# Nanobody substitutions against a Parcubacteria acylphosphatase

The target was an acylphosphatase from the Parcubacteria group.

Target sequence: MRKKCHFYGQVQGIGFRYVANTVAEEYGLYGWVKNNKDGSVTLVIEGLNDSVQFMIDYLKKFFHENIDKVEEKDEPEERLCSFEIKYETK

Starting nanobody, numbered sequentially: QVQLVESGGGLVQAGDSLRLSCAASGRTLSGSLIGWFRQALGKEREFVAVINFDDGSTYYTDSVKGRFTISRDNAKNTVYLQMNSLKPEDTAVYYCARLPAKLAQYMLRPPNYLYWGQGTQVTVSS

In silico complex, binder last:
């Protein structure tokens, strides 16, 4: 399973990318996370179906007070081999 | 994945002691914080104590300091909560939970924990 998620709200500067990277490592999930210039965060996660769903639900719970909306989209797998934090430029 | 099973709960009198166990299966608890939380009827789940499974360091909420001791047995992949001088206000369902040690700064909030046991009831009558 591969999902692309957009988290909207006060989601930057709160440890989102660090927590996402740690949990991805914990579950053996691949993908990336980045801050967007509009203040949102994009997460792409790929791996076992149950683990991908767990990570998304976990992040929603962990940062519940900061998230206004989450948009989720299924994507074809790319057979990623790492999880990384991406830096967005203007 | 890891499964956590609590045991050792029961009904006791004020002043008594109990020892809770949190046994893990499916993976080692290396690299983990294991926390105990409790939930009294009609209340939210609250932090009680935590141990770093690797180095044995501990942290306790103020209301249990000096009465409760958290410990671990690496060989049995198990964490214990020794509860002495029990009071009626300690009555709750007790849960153990796991957090990666890298997330230690988030150890106090229940939603931050990745895995939870099903809980064991502790009832302390006056």
């Amino acid at each position: 399973m591969r999902k692309k998620c957009h988290f909207y709200g006060q989601v930057q500067g709160i440890g989102f990318r660090y927590v996402a990277n740690t949990v991805a490592e914990e579950y053996g999930l691949y993908g990336w996370v980045k801050n967007n210039k509009d203040g949102s965060v994009t997460l792409v996660i790929e791996g076992l179906n149950d683990s991908v769903q767990f990570m998304i639900d976990y992040l929603k719970k962990f940062f519940h007070e900061n998230i206004d909306k989450v948009e989720e989209k299924d994507e074809p797998e790319e057979r990623l081999c790492s999880f990384e934090i991406k830096y967005e430029t203007k | 994945q890891v499964q956590l099973v609590e045991s050792g709960g029961g009904l006791v009198q004020a002043g008594d002691s109990l020892r809770l166990s949190c046994a893990a299966s499916g993976r080692t608890l290396s690299g983990s914080l294991i926390g105990w939380f409790r939930q009294a009827l009609g209340k939210e789940r609250e932090f009680v104590a935590v141990i770093n499974f690797d180095d044995g360091s501990t942290y306790y909420t103020d209301s249990v300091k000096g009465r409760f001791t958290i410990s671990r047995d690496n060989a049995k992949n198990t964490v214990y909560l020794q509860m002495n001088s029990l009071k009626p206000e300690d009555t709750a369902v007790y849960y153990c939970a796991r957090l990666p040690a890298k997330l230690a700064q988030y150890m106090l909030r229940p939603p931050n924990y990745l895995y939870w046991g099903q809980g064991t009831q502790v009832t302390v009558s006056s």

None of these binders was made or assayed; all structures and binding effects are computed predictions.

## The end of CDR3

The first variant, Y113L+Y115L, replaced two binder tyrosines. Tyr113 had grazed target Tyr58, while Tyr115 had rested against target Tyr27 and hydrogen-bonded to it. Predicted binding weakened sharply relative to the starting design, which remained the baseline. No reliable pose emerged. Leucine has neither ring nor hydroxyl, but the loss could not be assigned to either position.

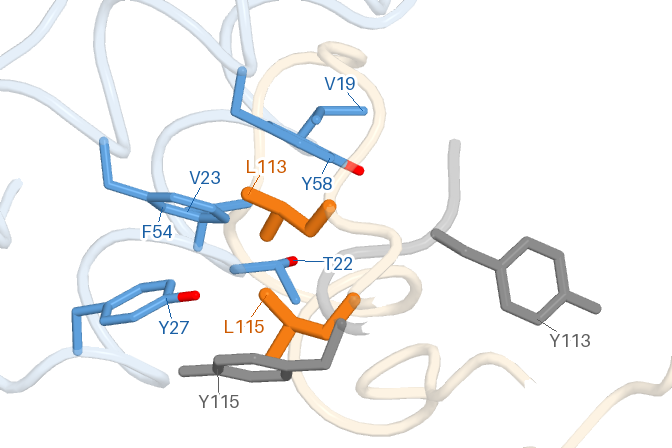
Y113L+Y115L overlaid on the earlier pose near target Tyr27, Phe54 and Tyr58, with old side chains gray, new ones orange and target residues blue. The close-ups each come from a single predicted structure, whose polar contacts are dashed; only those that persist from model to model count as bonds in the text.

N112A+Y113L paired the same Tyr113 substitution with one at binder Asn112, which had formed a backbone hydrogen bond to target Tyr58 and lain against Phe62. Predicted recognition was much poorer, and the pose was uncertain. Alanine could still make a backbone bond, so lost side-chain packing or a change in loop shape was a more plausible cause.

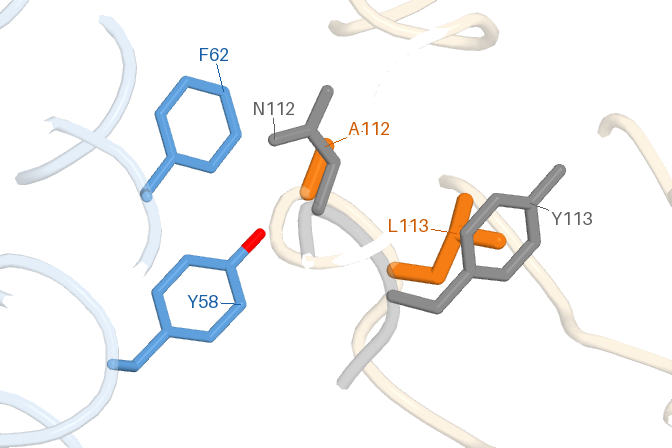
N112A+Y113L beside target Tyr58 and Phe62.

In M107F+L114M, binder Met107 had made no consistent contact, whereas Leu114 had touched target Phe54 and Tyr58. The pair was predicted to help binding and became the baseline. Met114 kept both aromatic partners and also reached target Val23 and Glu26. Phe107 stayed off the target, and binder Tyr106 lost its contact with target Val19. The longer, flexible methionine may have filled this largely hydrophobic patch better, although its effect was not isolated.

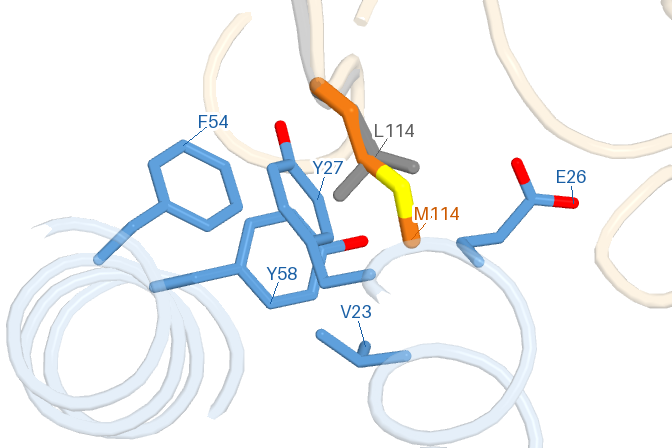
L114M among target Val23, Glu26, Tyr27, Phe54 and Tyr58.

## CDR3 across the target helices

K102R+R109Q+N112L changed Asn112 again, along with two basic binder residues. Lys102 had made a salt bridge to target Glu25, a backbone hydrogen bond to Tyr18 and a contact with Thr22. Arg109, initially hydrogen-bonded to the backbone of target Phe62, by now only brushed Lys61 and Phe62. Modelled binding weakened relative to the baseline.

Arg102 hydrogen-bonded to Thr22 but dropped the Glu25 and Tyr18 interactions, and binder Leu103 also lost Tyr18. Gln109 made no lasting contact, while Leu112 preserved those of asparagine. Keeping the charge at 102 had not kept the salt bridge, perhaps because arginine's broader tip fitted differently.

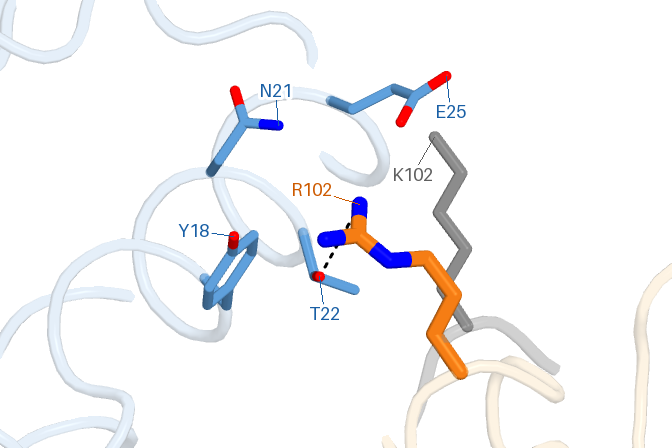
K102R near target Tyr18, Asn21, Thr22 and Glu25.

L103A+N112D shortened binder Leu103, which had sat against target Tyr18, Val19 and Thr22, and put a charge on the Asn112 site beside Tyr58 and Phe62. Predicted recognition was far poorer, with no dependable pose. Removing hydrophobic bulk and placing a carboxylate beside aromatic rings could each have been costly.

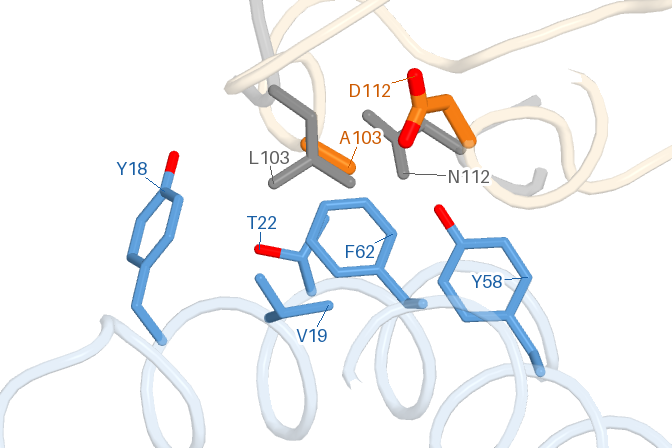
L103A+N112D with target Tyr18, Val19, Thr22, Tyr58 and Phe62.

R98H+N112L revisited leucine at 112 and replaced binder Arg98, a salt-bridge partner of target Glu26. The combination was predicted to hurt binding severely. His98 only skimmed Glu26, whereas Leu112 again retained the Tyr58 backbone bond and Phe62 contact. Histidine is shorter and mostly neutral, making the missing salt bridge the likelier cause, though leucine could have contributed.

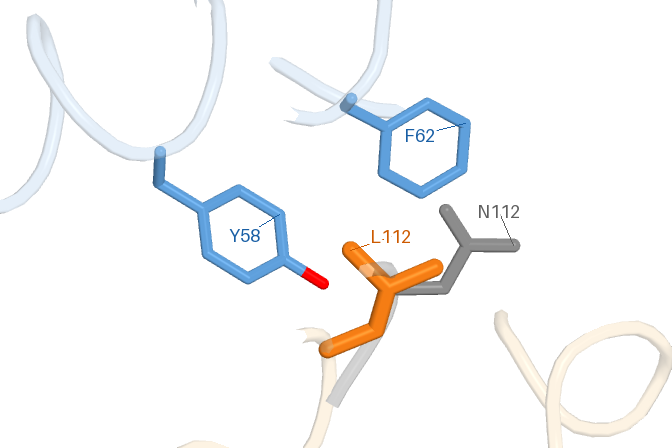
N112L beside target Tyr58 and Phe62.

K102A+F107M removed the binder lysine that had engaged target Tyr18, Thr22 and Glu25, and restored methionine at the noncontacting position 107. Computed binding fell below the baseline. Ala102 kept only the backbone bond to Tyr18, while binder Tyr106 regained target Val19. The lost salt bridge and packing offered a reasonable explanation, but the reversal at 107 may also have mattered.

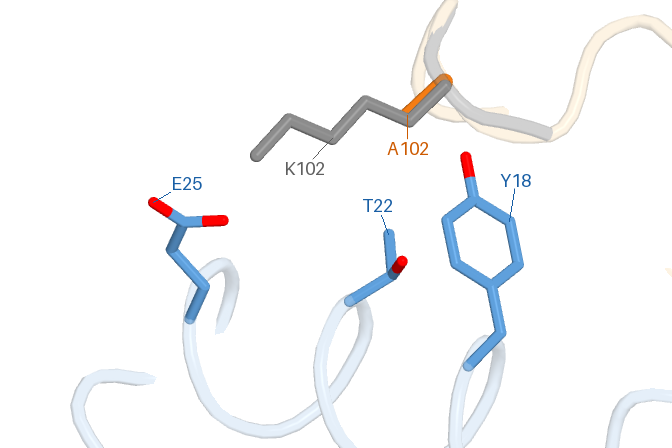
K102A near target Tyr18, Thr22 and Glu25.

L103D+Y115V altered the binder leucine on target Tyr18, Val19 and Thr22, together with the tyrosine bonded to Tyr27. Predicted recognition was much poorer, and the binder could not be placed reliably. Aspartate probably suited the leucine's site badly, since burying a charge without a partner is expensive, but valine's share was unknown.

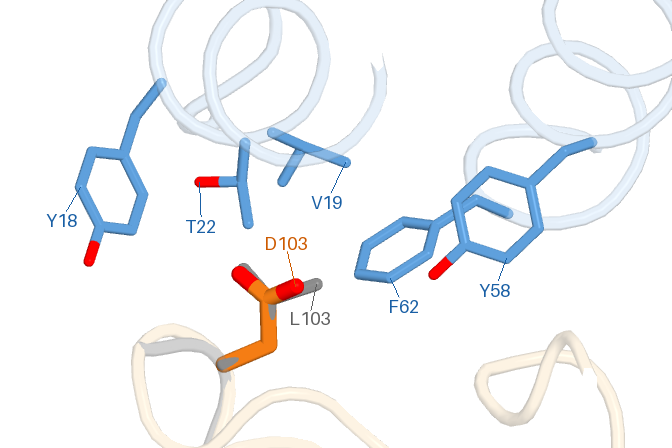
L103D overlaid on the earlier pose near target Tyr18, Val19, Thr22, Tyr58 and Phe62.

## The Glu26 and Tyr27 edge

R98K+Y115K put lysine in place of both binder Arg98, paired with target Glu26, and Tyr115, bonded to target Tyr27. This was predicted to help binding, and both substitutions entered the baseline. Lys98 maintained the salt bridge. Lys115 had no persistent contact, but binder framework residue Gln1 now lay against Tyr27. Tyr115 was therefore dispensable in this background, although the contacts did not clearly explain the gain.

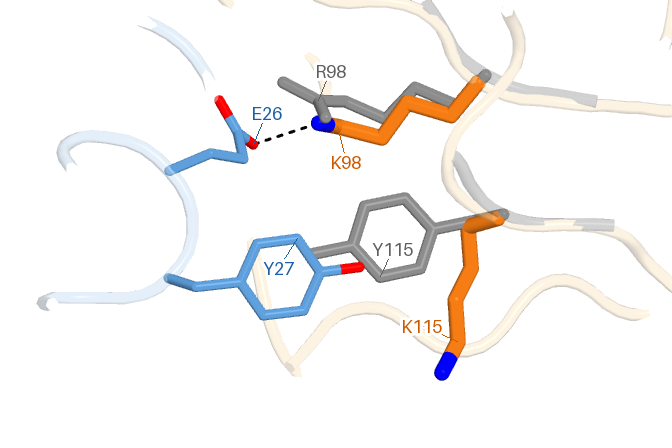
R98K+Y115K beside target Glu26 and Tyr27.

## Around Phe62 and the neighboring helix

Y106E+R109M replaced binder Tyr106, which had leaned on target Phe62, and Arg109, which had lightly touched Lys61 and Phe62. Predicted binding weakened greatly, and no convincing pose was found. Glutamate was probably a poor replacement for a ring against phenylalanine, though the arginine's removal was a competing explanation.

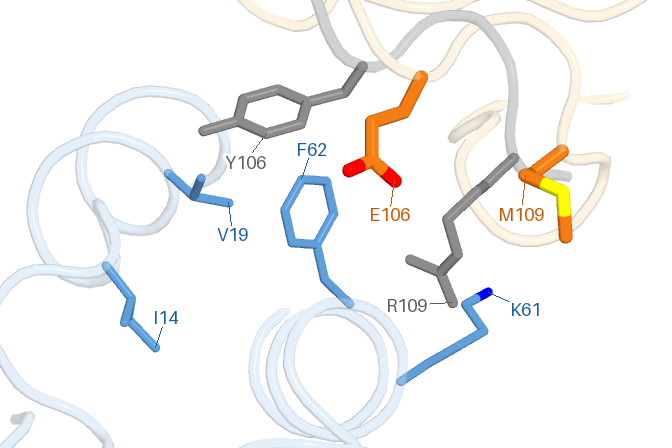
Y106E+R109M near target Ile14, Val19, Lys61 and Phe62.

K102S+Y106R+Y113F changed three binder contacts: Lys102 with target Tyr18 and Glu25, Tyr106 with Phe62, and the marginal one between Tyr113 and Tyr58. Modelled recognition was far poorer, leaving the pose unresolved. Serine could not form a salt bridge, and arginine brought charge to a hydrophobic site. Either might have outweighed the milder loss of a hydroxyl at 113.

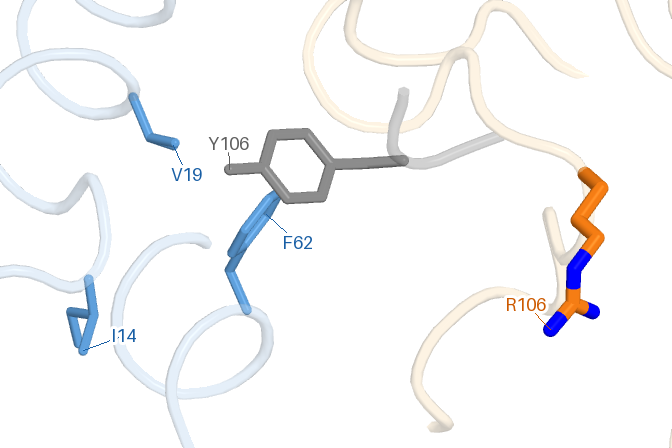
Y106R overlaid on the earlier pose near target Ile14, Val19 and Phe62.

L103N+P111Q introduced amides at binder Leu103, which had covered target Tyr18, Val19 and Thr22, and Pro111, which had met Lys61. The pair was predicted to hurt binding badly. Asn103 contacted and hydrogen-bonded to Thr22 but gave up Tyr18 and Val19, and Gln111 only grazed Tyr58, Lys61 and Phe62. Binder Lys115 gained a hydrogen bond to target Tyr27, while binder Pro100 lost Glu26. The new bonds apparently could not compensate for lost packing and, possibly, proline's rigidity.

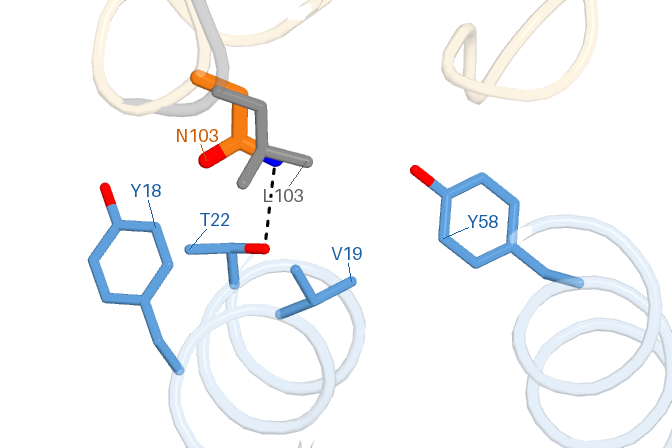
L103N among target Tyr18, Val19, Thr22 and Tyr58.

R109T+Y113G changed two binder residues with only glancing contacts, Arg109 at target Lys61 and Phe62, and Tyr113 at Tyr58. Predicted binding dropped far below the baseline, without a trustworthy pose. Such slight contacts did not account for the loss. Either residue may have supported the shape of CDR3, which glycine could also have loosened.

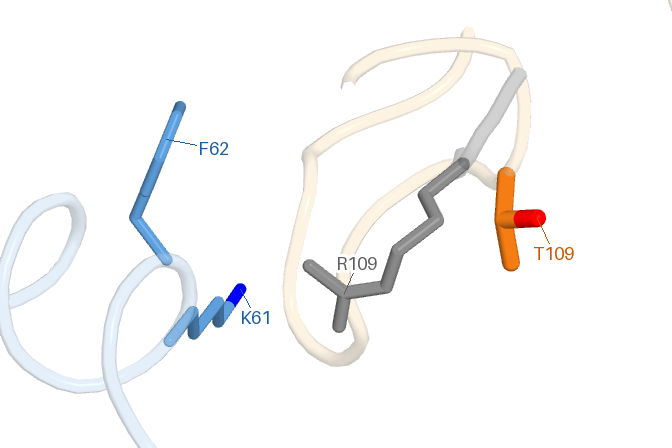
R109T overlaid on the earlier pose beside target Lys61 and Phe62.

## CDR2 and the base of CDR3

In N52D+K98R+K115T, binder Lys98 had been paired with target Glu26, while Asn52 in CDR2 and Lys115 had lacked stable contacts. Predicted recognition was better, and all three substitutions were carried forward. Arg98 kept the salt bridge, Thr115 brushed target Tyr27, and Asp52 stayed clear of the target. The contacts gave no clear reason for the gain. Lysine and arginine at 98 had now each appeared in an improved variant, so neither was shown to be superior.

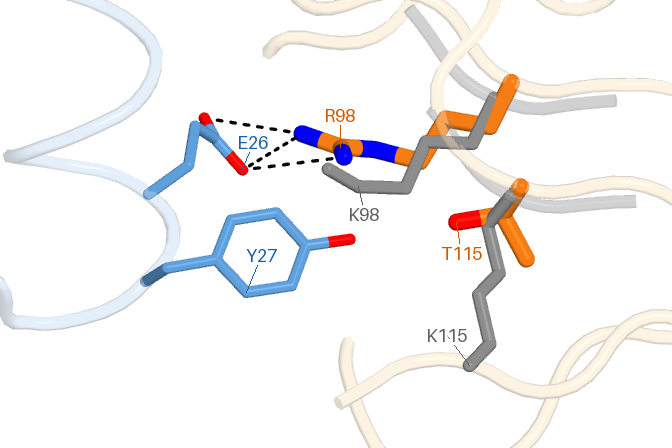
K98R+K115T beside target Glu26 and Tyr27.

## CDR1 and the middle of CDR3

R27H+Y106T replaced binder Arg27 in CDR1, another salt-bridge partner of target Glu26, and Tyr106 against Phe62. The substitutions were predicted to hurt binding greatly. His27 had no sustained contact, Thr106 still reached Phe62, and binder Lys102 lost target Thr22. As at 98, histidine did not preserve the ion pair. That probably contributed, although threonine also offered less surface than tyrosine.

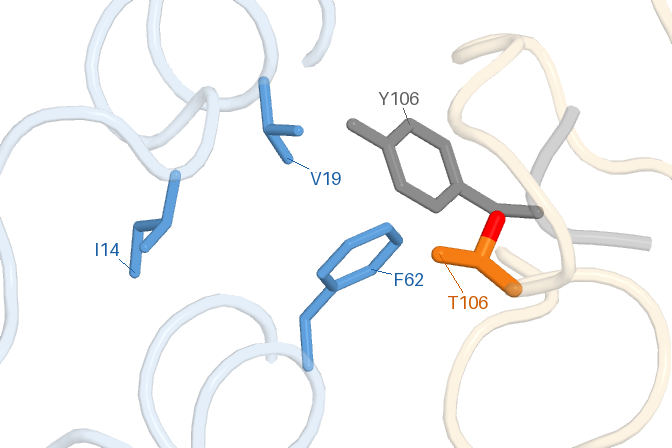
Y106T near target Ile14, Val19 and Phe62.

L99N+R109I+P111I changed binder Leu99, which had skimmed target Tyr58, and Pro111, which had rested on Lys61. It also removed Arg109, whose hydrogen bond to the Phe62 backbone was present again in this baseline. Computed binding weakened sharply, and the pose was unreliable. Isoleucine's side chain could neither donate that bond nor constrain the loop as proline had, but no single cause could be identified.

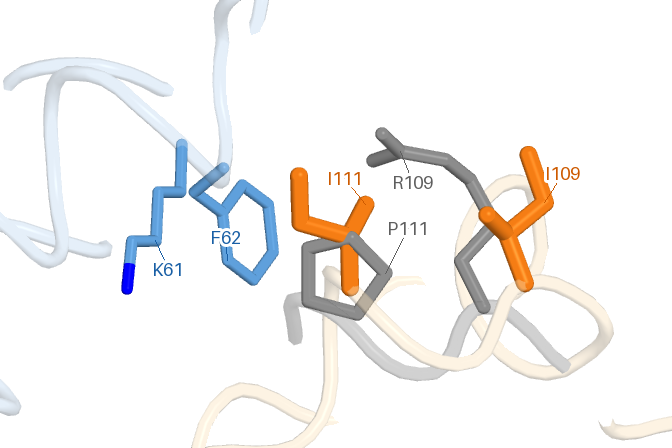
R109I+P111I beside target Lys61 and Phe62.

Y106I+N112Y replaced two binder residues that had touched target Phe62, with Asn112 also bonded through its backbone to Tyr58. Predicted recognition was much poorer. Ile106 shifted to target Tyr18, and Tyr112 kept the backbone bond but exchanged Phe62 for Lys61. Binder Phe107 gained target Gly15, Val19 and Phe62, while the Arg109 hydrogen bond and the Pro111 contact with Lys61 disappeared. The loop seemed to have rearranged, with its new contacts a poor trade for the old.

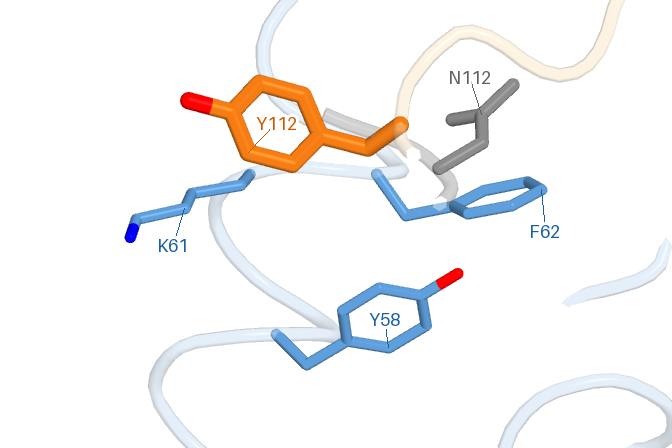
N112Y beside target Tyr58, Lys61 and Phe62.

## What the target favors

The best design carried N52D+M107F+L114M+Y115T. It was predicted to bind far better than the starting nanobody, with a confidently modelled interface.

Final sequence: QVQLVESGGGLVQAGDSLRLSCAASGRTLSGSLIGWFRQALGKEREFVAVIDFDDGSTYYTDSVKGRFTISRDNAKNTVYLQMNSLKPEDTAVYYCARLPAKLAQYFLRPPNYMTWGQGTQVTVSS

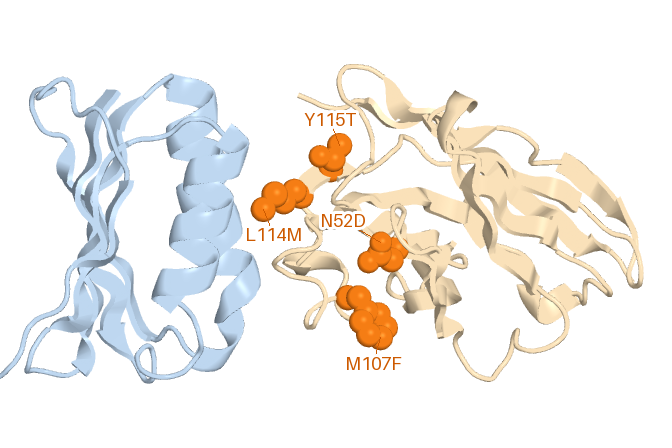
The final complex, with the target pale blue, the binder pale orange and side chains differing from the start shown as orange spheres.

The predictions favored positive charge facing the target's acidic helix residues: binder Arg27 and either arginine or lysine at 98 for Glu26, and Lys102 for Glu25. They also favored broad hydrophobic coverage, with binder Leu103 on target Tyr18, Val19 and Thr22, Pro100 on Thr22 and Glu26, and Met114 across Val23, Glu26, Phe54 and Tyr58.

Around target Tyr58, Lys61 and Phe62, the preferred binder residues were Tyr106 for its ring, Arg109 as a hydrogen-bond donor, rigid Pro111 and compact Asn112. Tyr113 appeared worth keeping despite its slight contact. Position 115 accepted lysine or threonine, with binder Gln1 covering target Tyr27.

The predictions argued against histidine in the Glu26 salt bridges, small or polar residues at 103, charge at 106, and disturbance of CDR3 positions 109 and 111 to 113. Every variant combined substitutions, so these preferences remained inferences rather than isolated effects.